# Designing a minibinder against AcrR

The target is the DNA-binding transcriptional repressor AcrR from Sphingomonas.

Target sequence: MRRDARERREALLEAAAACFEANGFGVPLEEIAARAGVGRGTLYRNFKDRLDLAFAIFERQIMRLEERFDPTLPIAELLPLMVREALPSWHLFTRLRLDMHLSGEALVTFTALGRRLEVMFAPAVAHAIAAGELRTDATPRHLLVAMRMMSGFLVDKQVTDAVEEDLADALDLLRRGLTPR

Starting binder sequence: NEEIELYEKQIKFYEEFIEELSEFEEEFAKGAKSKEGKKFLKAFRKYARKKRKFHRSYIQTLKKEIKELEKES

Co-folded model of the target and the binder:
Amino acid sequence: MRRDARERREALLEAAAACFEANGFGVPLEEIAARAGVGRGTLYRNFKDRLDLAFAIFERQIMRLEERFDPTLPIAELLPLMVREALPSWHLFTRLRLDMHLSGEALVTFTALGRRLEVMFAPAVAHAIAAGELRTDATPRHLLVAMRMMSGFLVDKQVTDAVEEDLADALDLLRRGLTPR
Amino acid sequence: NEEIELYEKQIKFYEEFIEELSEFEEEFAKGAKSKEGKKFLKAFRKYARKKRKFHRSYIQTLKKEIKELEKES
Repeated sequence: MRRDARERREALLEAAAACFEANGFGVPLEEIAARAGVGRGTLYRNFKDRLDLAFAIFERQIMRLEERFDPTLPIAELLPLMVREALPSWHLFTRLRLDMHLSGEALVTFTALGRRLEVMFAPAVAHAIAAGELRTDATPRHLLVAMRMMSGFLVDKQVTDAVEEDLADALDLLRRGLTPR
Repeated sequence: NEEIELYEKQIKFYEEFIEELSEFEEEFAKGAKSKEGKKFLKAFRKYARKKRKFHRSYIQTLKKEIKELEKES
């Protein structure tokens, strides 16, 4: 029973992400429910509104990153994972956050998601500093900012035909900016 | 006043964002040594200017709202 409810929630998140990407944030919620194969009432029982859906998609991406994140890996391997895992959902969130302003409950939720990422990054930062891969003054916040700024930039650039080559350049510059001189 | 407090939290959030963006941009510049890296940095700086301007304008709007609320009290 709990597993079936989780599967329906996941189907809603997948449908919402696809609809937002294809049709924009204003897509009718009925269309999202139809794509997910659930009733409109089921959608509203799970999500208050479009912004709640958007944050749930983002939280799902954080969970997926947490499952794959090994803090003992070299930082050069972790940086691509961090940036790439943000990209699938970042188009939606970039338009909501970087082109619009967060307020009220949305700001609180966004801040909490950032703190969750910092907690996950902390052992990787400590490991990377000890291994001489990061500057001794590097922090989990630095990684969070790096991930967000570069992902936002790459998403904005992709609207103008950005490609994997740009990602490789971005990751190289991030690594050089965070490593010891 | 709860409304003023909410606006002040938003202002602090976007001021910190602008500061972090500028600091990251400077660190990014330290790594841009190749022709390709410098070209990428130029594009990033253009993006950064756009985002700082967008958020600074919003901060000014919020500061005006606070002043209006303070006049009412």

All structures and binding outcomes here are computed predictions, not measurements.

## Step 1

How should the variant with L21Y and E27F rank against the starting design, our first reference?

Far above it in predicted binding, so it becomes the reference. On the binder's first helix, Phe27 trades a salt bridge to target Arg135 for a backbone hydrogen bond and packing against Arg135, Asp137, Ala138, His142 and Leu178. The pose shifts, and binder position 21 moves from target Met149 to Val145. Burying the Phe27 ring may help, though neither change is tested alone.

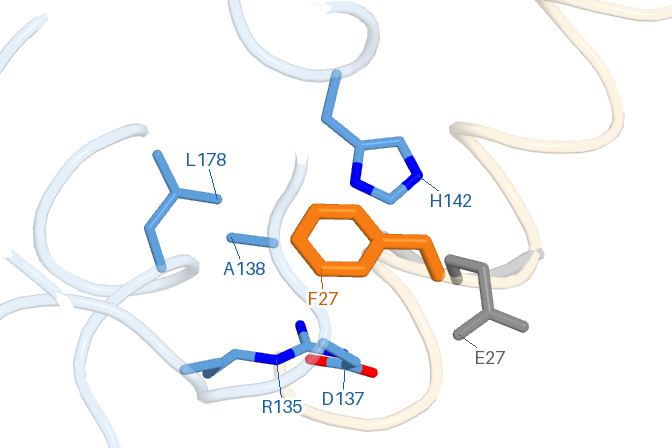
E27F with the old binder overlaid on the new pose: old side chain gray, new one orange, and target residues, including Arg135, His142 and Leu178, blue. The close-ups each come from a single predicted structure, whose polar contacts are dashed; some don't hold up in repeat predictions, and the text doesn't count them.

## Step 2

Do F28N and F40Q compromise binding?

Yes, predicted binding is weaker. Binder Phe28 and Phe40 cover a greasy target patch including Met150, Leu173, Leu174 and Leu178. In a shifted pose, their polar replacements meet target Arg181 and Arg176 instead, probably a poor exchange for hydrophobic burial.

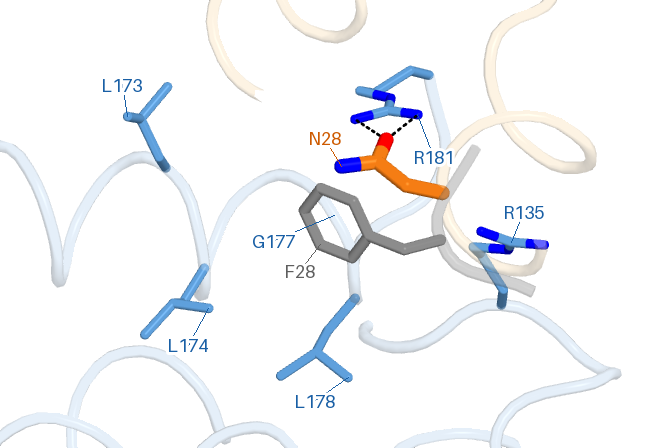
F28N near target Leu174, Leu178 and Arg181.

## Step 3

Are F13L, E20K, F24A and F28H likely to reinforce the interaction?

No, it is likely to be severely undermined, and no reliable pose emerges. The changes remove phenylalanines that contact the target and put a positive charge where binder Glu20 pairs with target Arg141 and Arg148. Any of them could contribute.

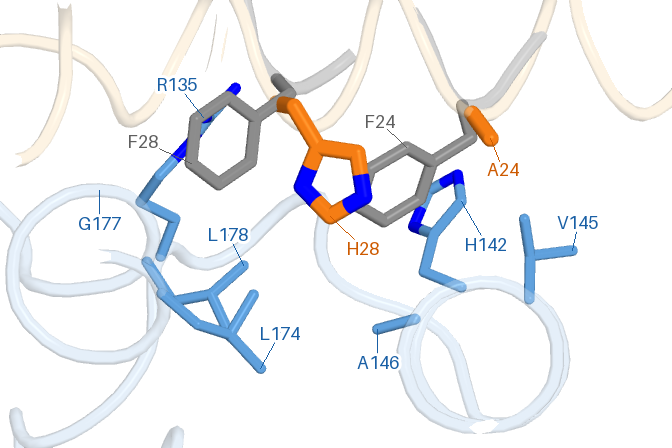
F28H and F24A overlaid on the earlier pose, near target His142, Val145 and Leu174.

## Step 4

Would you expect Q10Y and G31D to destabilise the complex?

Yes, considerably, according to the prediction. Binder Tyr10 adds contacts with target Ser103 and Gly104, while binder Asp31 forms a salt bridge to target Arg135, which glycine only grazes. These gains do not explain the decline.

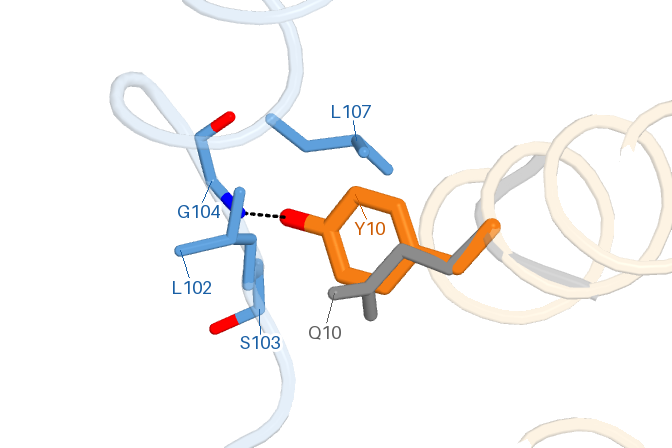
Q10Y beside target Ser103, Gly104 and Leu107.

## Step 5

Is E20M better, worse or the same as the reference for binding?

Much worse, as modelled. Binder Met20 rests against target Arg141 and Val145 but cannot keep glutamate's salt bridges to Arg141 and Arg148. This lone change suggests that negative charge matters here.

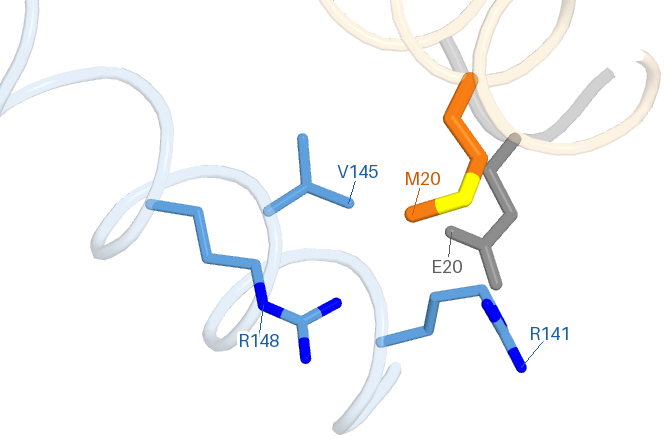
E20M among target Arg141, Val145 and Arg148.

## Step 6

How does A43G stack up against the reference?

Ahead in predicted binding, and it is carried forward. On the binder's second helix, Ala43 leans on target Phe153, which glycine hardly reaches. Removing the methyl group may let the helices settle differently: binder Glu23 gains a salt bridge to target Arg141, and binder Tyr21 meets target Met149, although some other contacts disappear.

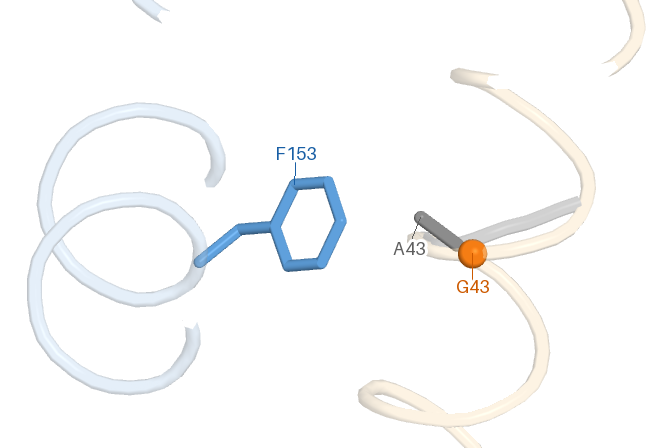
A43G beside target Phe153, with the old binder overlaid on the new pose.

## Step 7

Where does the variant with Q10L and E20Y rank?

Far below the reference in predicted binding. Binder Leu10 loses glutamine's hydrogen bond to the target's Leu102 backbone, and the pose shifts. Binder Tyr20 hydrogen-bonds to target Arg148 but gives up the salt bridges, again suggesting a need for an acid.

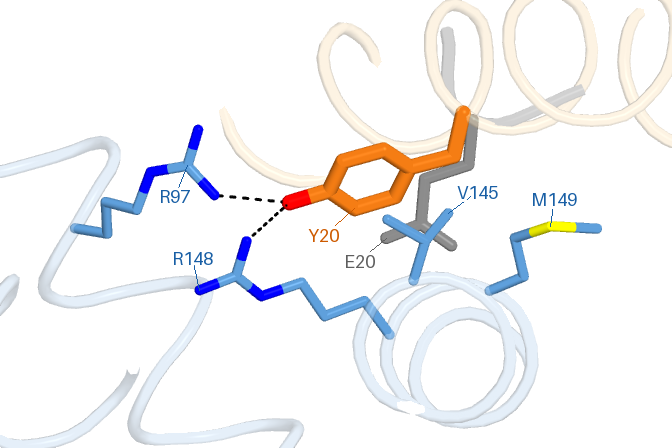
E20Y near target Val145 and Arg148, with the old binder overlaid on the new pose.

## Step 8

Do Y21W, F24M, F27W and Y47H compromise binding?

Yes, predicted binding falls sharply. Binder Trp21 still meets target Met149, but binder Met24 loses target Met150, Leu173 and Leu174, and the bulkier binder Trp27 loses target Asp137 and Ala138. Binder His47 hydrogen-bonds to target Asp156 instead of Gly152. Poorer packing is a plausible cause.

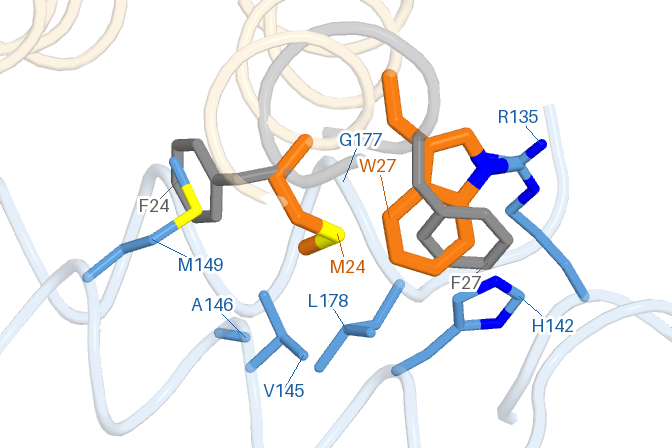
F27W and F24M near target Arg135, His142 and Met149.

## Step 9

Is the interaction likely to be reinforced by Y21G, F28L, H55D and Q60K?

No, it is likely undermined. Binder Gly21 nearly loses target Met149, and binder Leu28 leaves the site around target Leu174 and Leu178 for Met150 and Leu173. These probably matter most, since binder Asp55 keeps a hydrogen bond to target His101 and binder position 60 has no lasting contact either way.

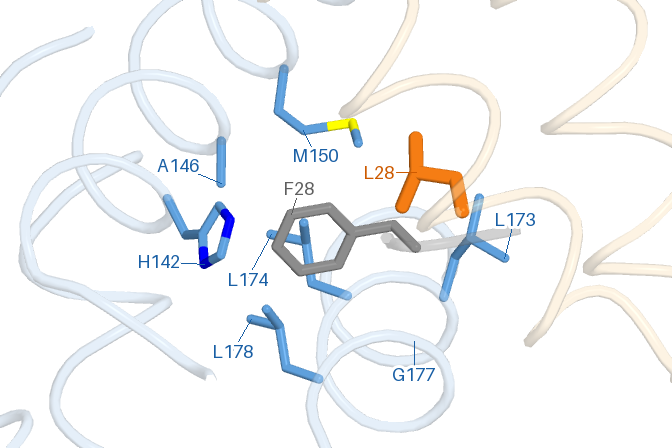
F28L near target Met150, Leu173, Leu174 and Leu178.

## Step 10

Would F27L, F28P, G43N and Y47F destabilise the complex?

Yes, a large loss of stability is predicted. Binder Leu27 loses the site around target Arg135, and binder Pro28 makes little contact and may distort its helix. Binder Asn43 touches target Phe153, while binder Phe47, lacking tyrosine's hydroxyl, loses the hydrogen bond to target Gly152.

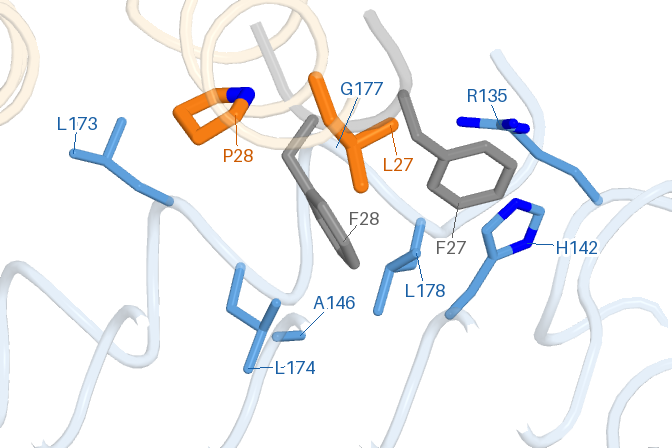
F27L and F28P near target Arg135, Leu173 and Leu178.

## Step 11

Is the variant with E2K and K33D better, worse or the same?

About the same in predicted binding, so the reference stays. Binder position 2 makes no lasting contact either way. In the binder's loop, Asp33 removes a like-charge encounter with target Arg181 and pairs with Arg176. An exposed salt bridge may add little because water competes for both charges.

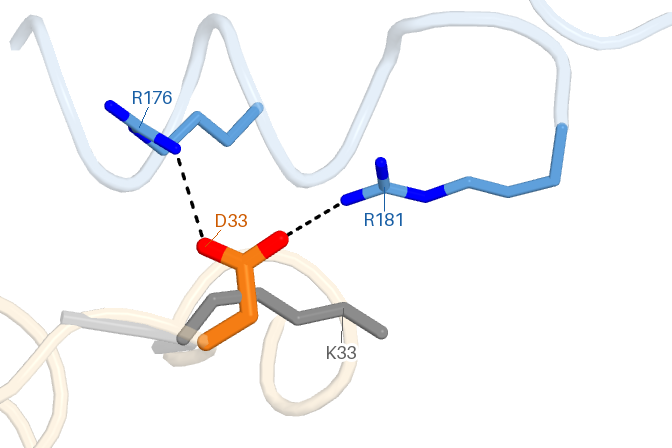
K33D near target Arg176 and Arg181.

## Step 12

How does the variant with K9D, K12E, F17W and K51R stack up?

Ahead in predicted binding, making it the new reference. Where binder Phe17 touches target Arg97, the larger Trp17 reaches target Trp90, Phe93 and Asp99. Binder position 51 swaps contact with target Leu98 for a salt bridge to Asp99. Binder Asp9 and Glu12 make little or no contact, so aromatic packing and charge pairing are the likelier, though unseparated, causes.

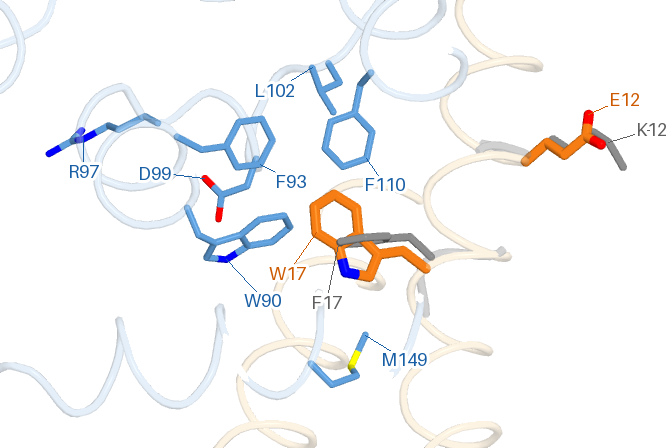
F17W and K12E, with target residues including Trp90, Phe93 and Asp99.

## Step 13

How should the variant with Y14V, E20P, Y47G and H55M be ranked?

Far below the reference in predicted binding, with no dependable pose. It removes the binder tyrosines that hydrogen-bond to the target backbone, along with binder Glu20's charge, and proline and glycine may weaken both helices. Binder His55 has only a glancing contact with target Asp99 to lose.

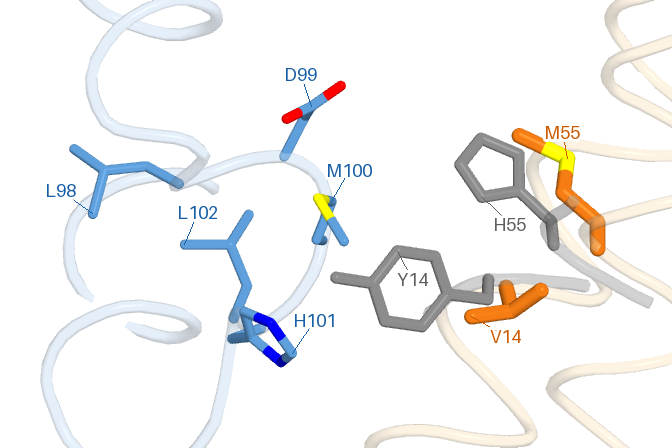
Y14V and H55M overlaid on the earlier pose, near target Asp99, His101 and Leu102.

## Step 14

Does G31V compromise binding?

Yes, severely, in the prediction. Binder Gly31 just skims target Leu173, Arg176 and Gly177, whereas valine presses against the latter two. Elsewhere, binder Tyr14 loses its bond to target Leu102, and binder Glu23 its bridge to target Arg141. Bulk here may disturb the wider fit, which would also accord with step 4.

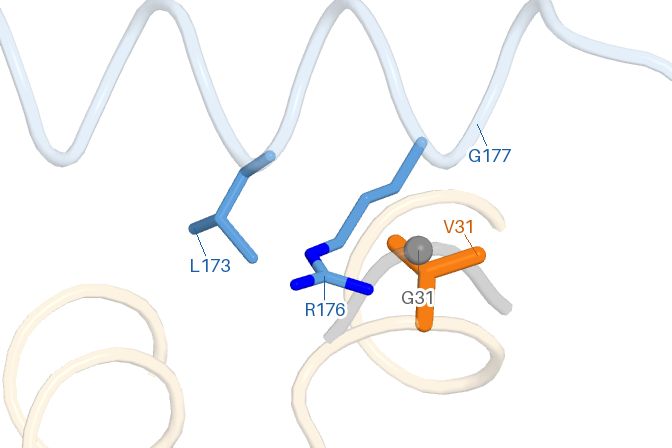
G31V beside target Leu173, Arg176 and Gly177.

## Step 15

Are F13W and F24L likely to reinforce the interaction?

No, it is likely much weakened. Binder Trp13 keeps its target neighbours and adds Asp99, but binder Leu24 loses target Met149, Met150, Leu173 and Leu174. As in step 8, losing the Phe24 ring is a plausible but unisolated cause.

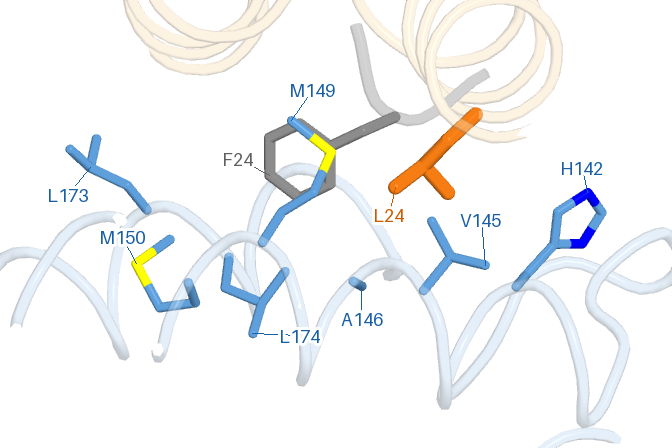
F24L near target Val145, Met149, Met150 and Leu174.

## Step 16

Would you expect F13L, E23Q, F28Y and F40L to destabilise the complex?

Yes, it is predicted to be far less stable, and the pose shifts. Binder Leu13 loses target Leu102 and Phe110, and binder Gln23 loses the salt bridge to target Arg141. Binder Tyr28 gains a hydrogen bond but leaves target Leu178, while binder Leu40 no longer reaches target Met150 or Leu154. The cost may be shared.

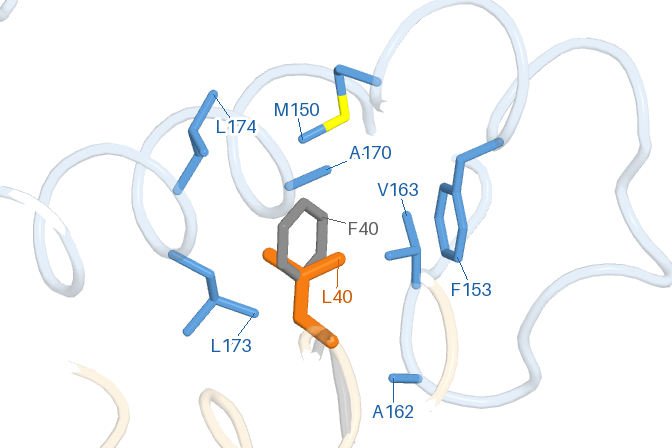
F40L near target Met150, Phe153 and Leu173, with the old binder overlaid on the new pose.

## Step 17

Is the variant with F13H, E23P, Y47T and Y58H better, worse or the same?

Much worse in predicted binding, with no trustworthy pose. Binder Tyr58 has little contact to lose, but binder Phe13 and Tyr47 lie against target Phe110 and Phe153 respectively. Replacing them, or putting a helix-breaking proline in place of binder Glu23, could account for the result.

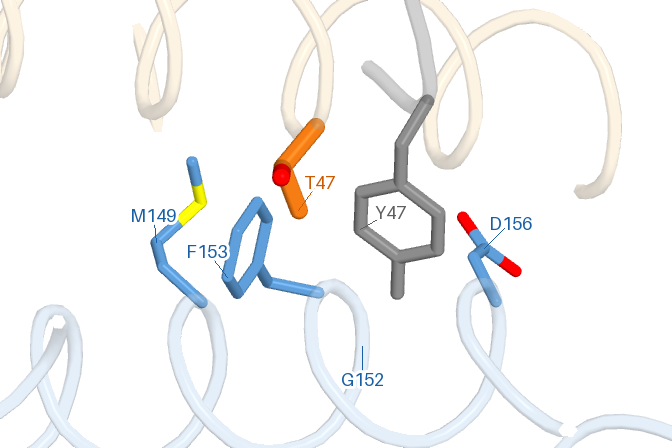
Y47T near target Gly152, Phe153 and Asp156.

## Step 18

How does the variant with E23R and K50R stack up against the reference?

Far behind in predicted binding. Binder Arg50 preserves lysine's salt bridge to target Asp156, but binder Arg23 loses the bridge to target Arg141 and finds no steady partner. The charge reversal is the likelier cause.

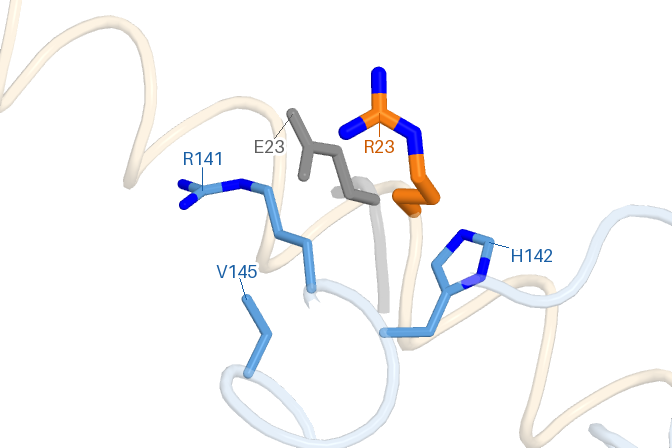
E23R near target Arg141, His142 and Val145.

## Which design comes out best?

The design from step 12, carrying K9D, K12E, F17W, L21Y, E27F, A43G and K51R. It is predicted to bind far better than the start, with a confidently modelled interface.

Final sequence: NEEIELYEDQIEFYEEWIEEYSEFEEFFAKGAKSKEGKKFLKGFRKYARKRRKFHRSYIQTLKKEIKELEKES

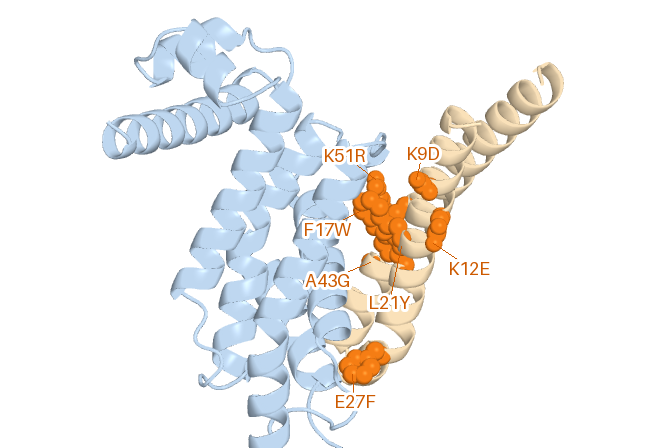
The final complex, with the target pale blue, the binder pale orange and side chains that differ from the start as orange spheres.

## What does this target want from a binder?

The predictions favor aromatic side chains over the target's hydrophobic surfaces. Binder Phe24, Phe28, Phe40 and Phe44 cover the region around target Met150, Phe153 and Leu174, with binder Tyr21 and Phe27 alongside. Binder Phe13 meets target Leu107 and Phe110, and binder Trp17 meets target Trp90 and Phe93.

They also favor matched charges: acids at binder positions 20 and 23 facing the target's Arg141 and Arg148 patch, and bases at binder positions 50 and 51 facing target Asp156 and Asp99. Binder Gln10, Tyr14 and Tyr47 supply hydrogen bonds to the target backbone, and glycine is favored at binder positions 31 and 43.

The predictions argue against shrinking the interface rings or making them polar, removing those acids, adding bulk at binder position 31, and placing proline in a helix. The evidence is most direct for binder Glu20, Gly31 and Gly43, whose positions are changed alone; the rest is inferred from grouped changes and modelled contacts.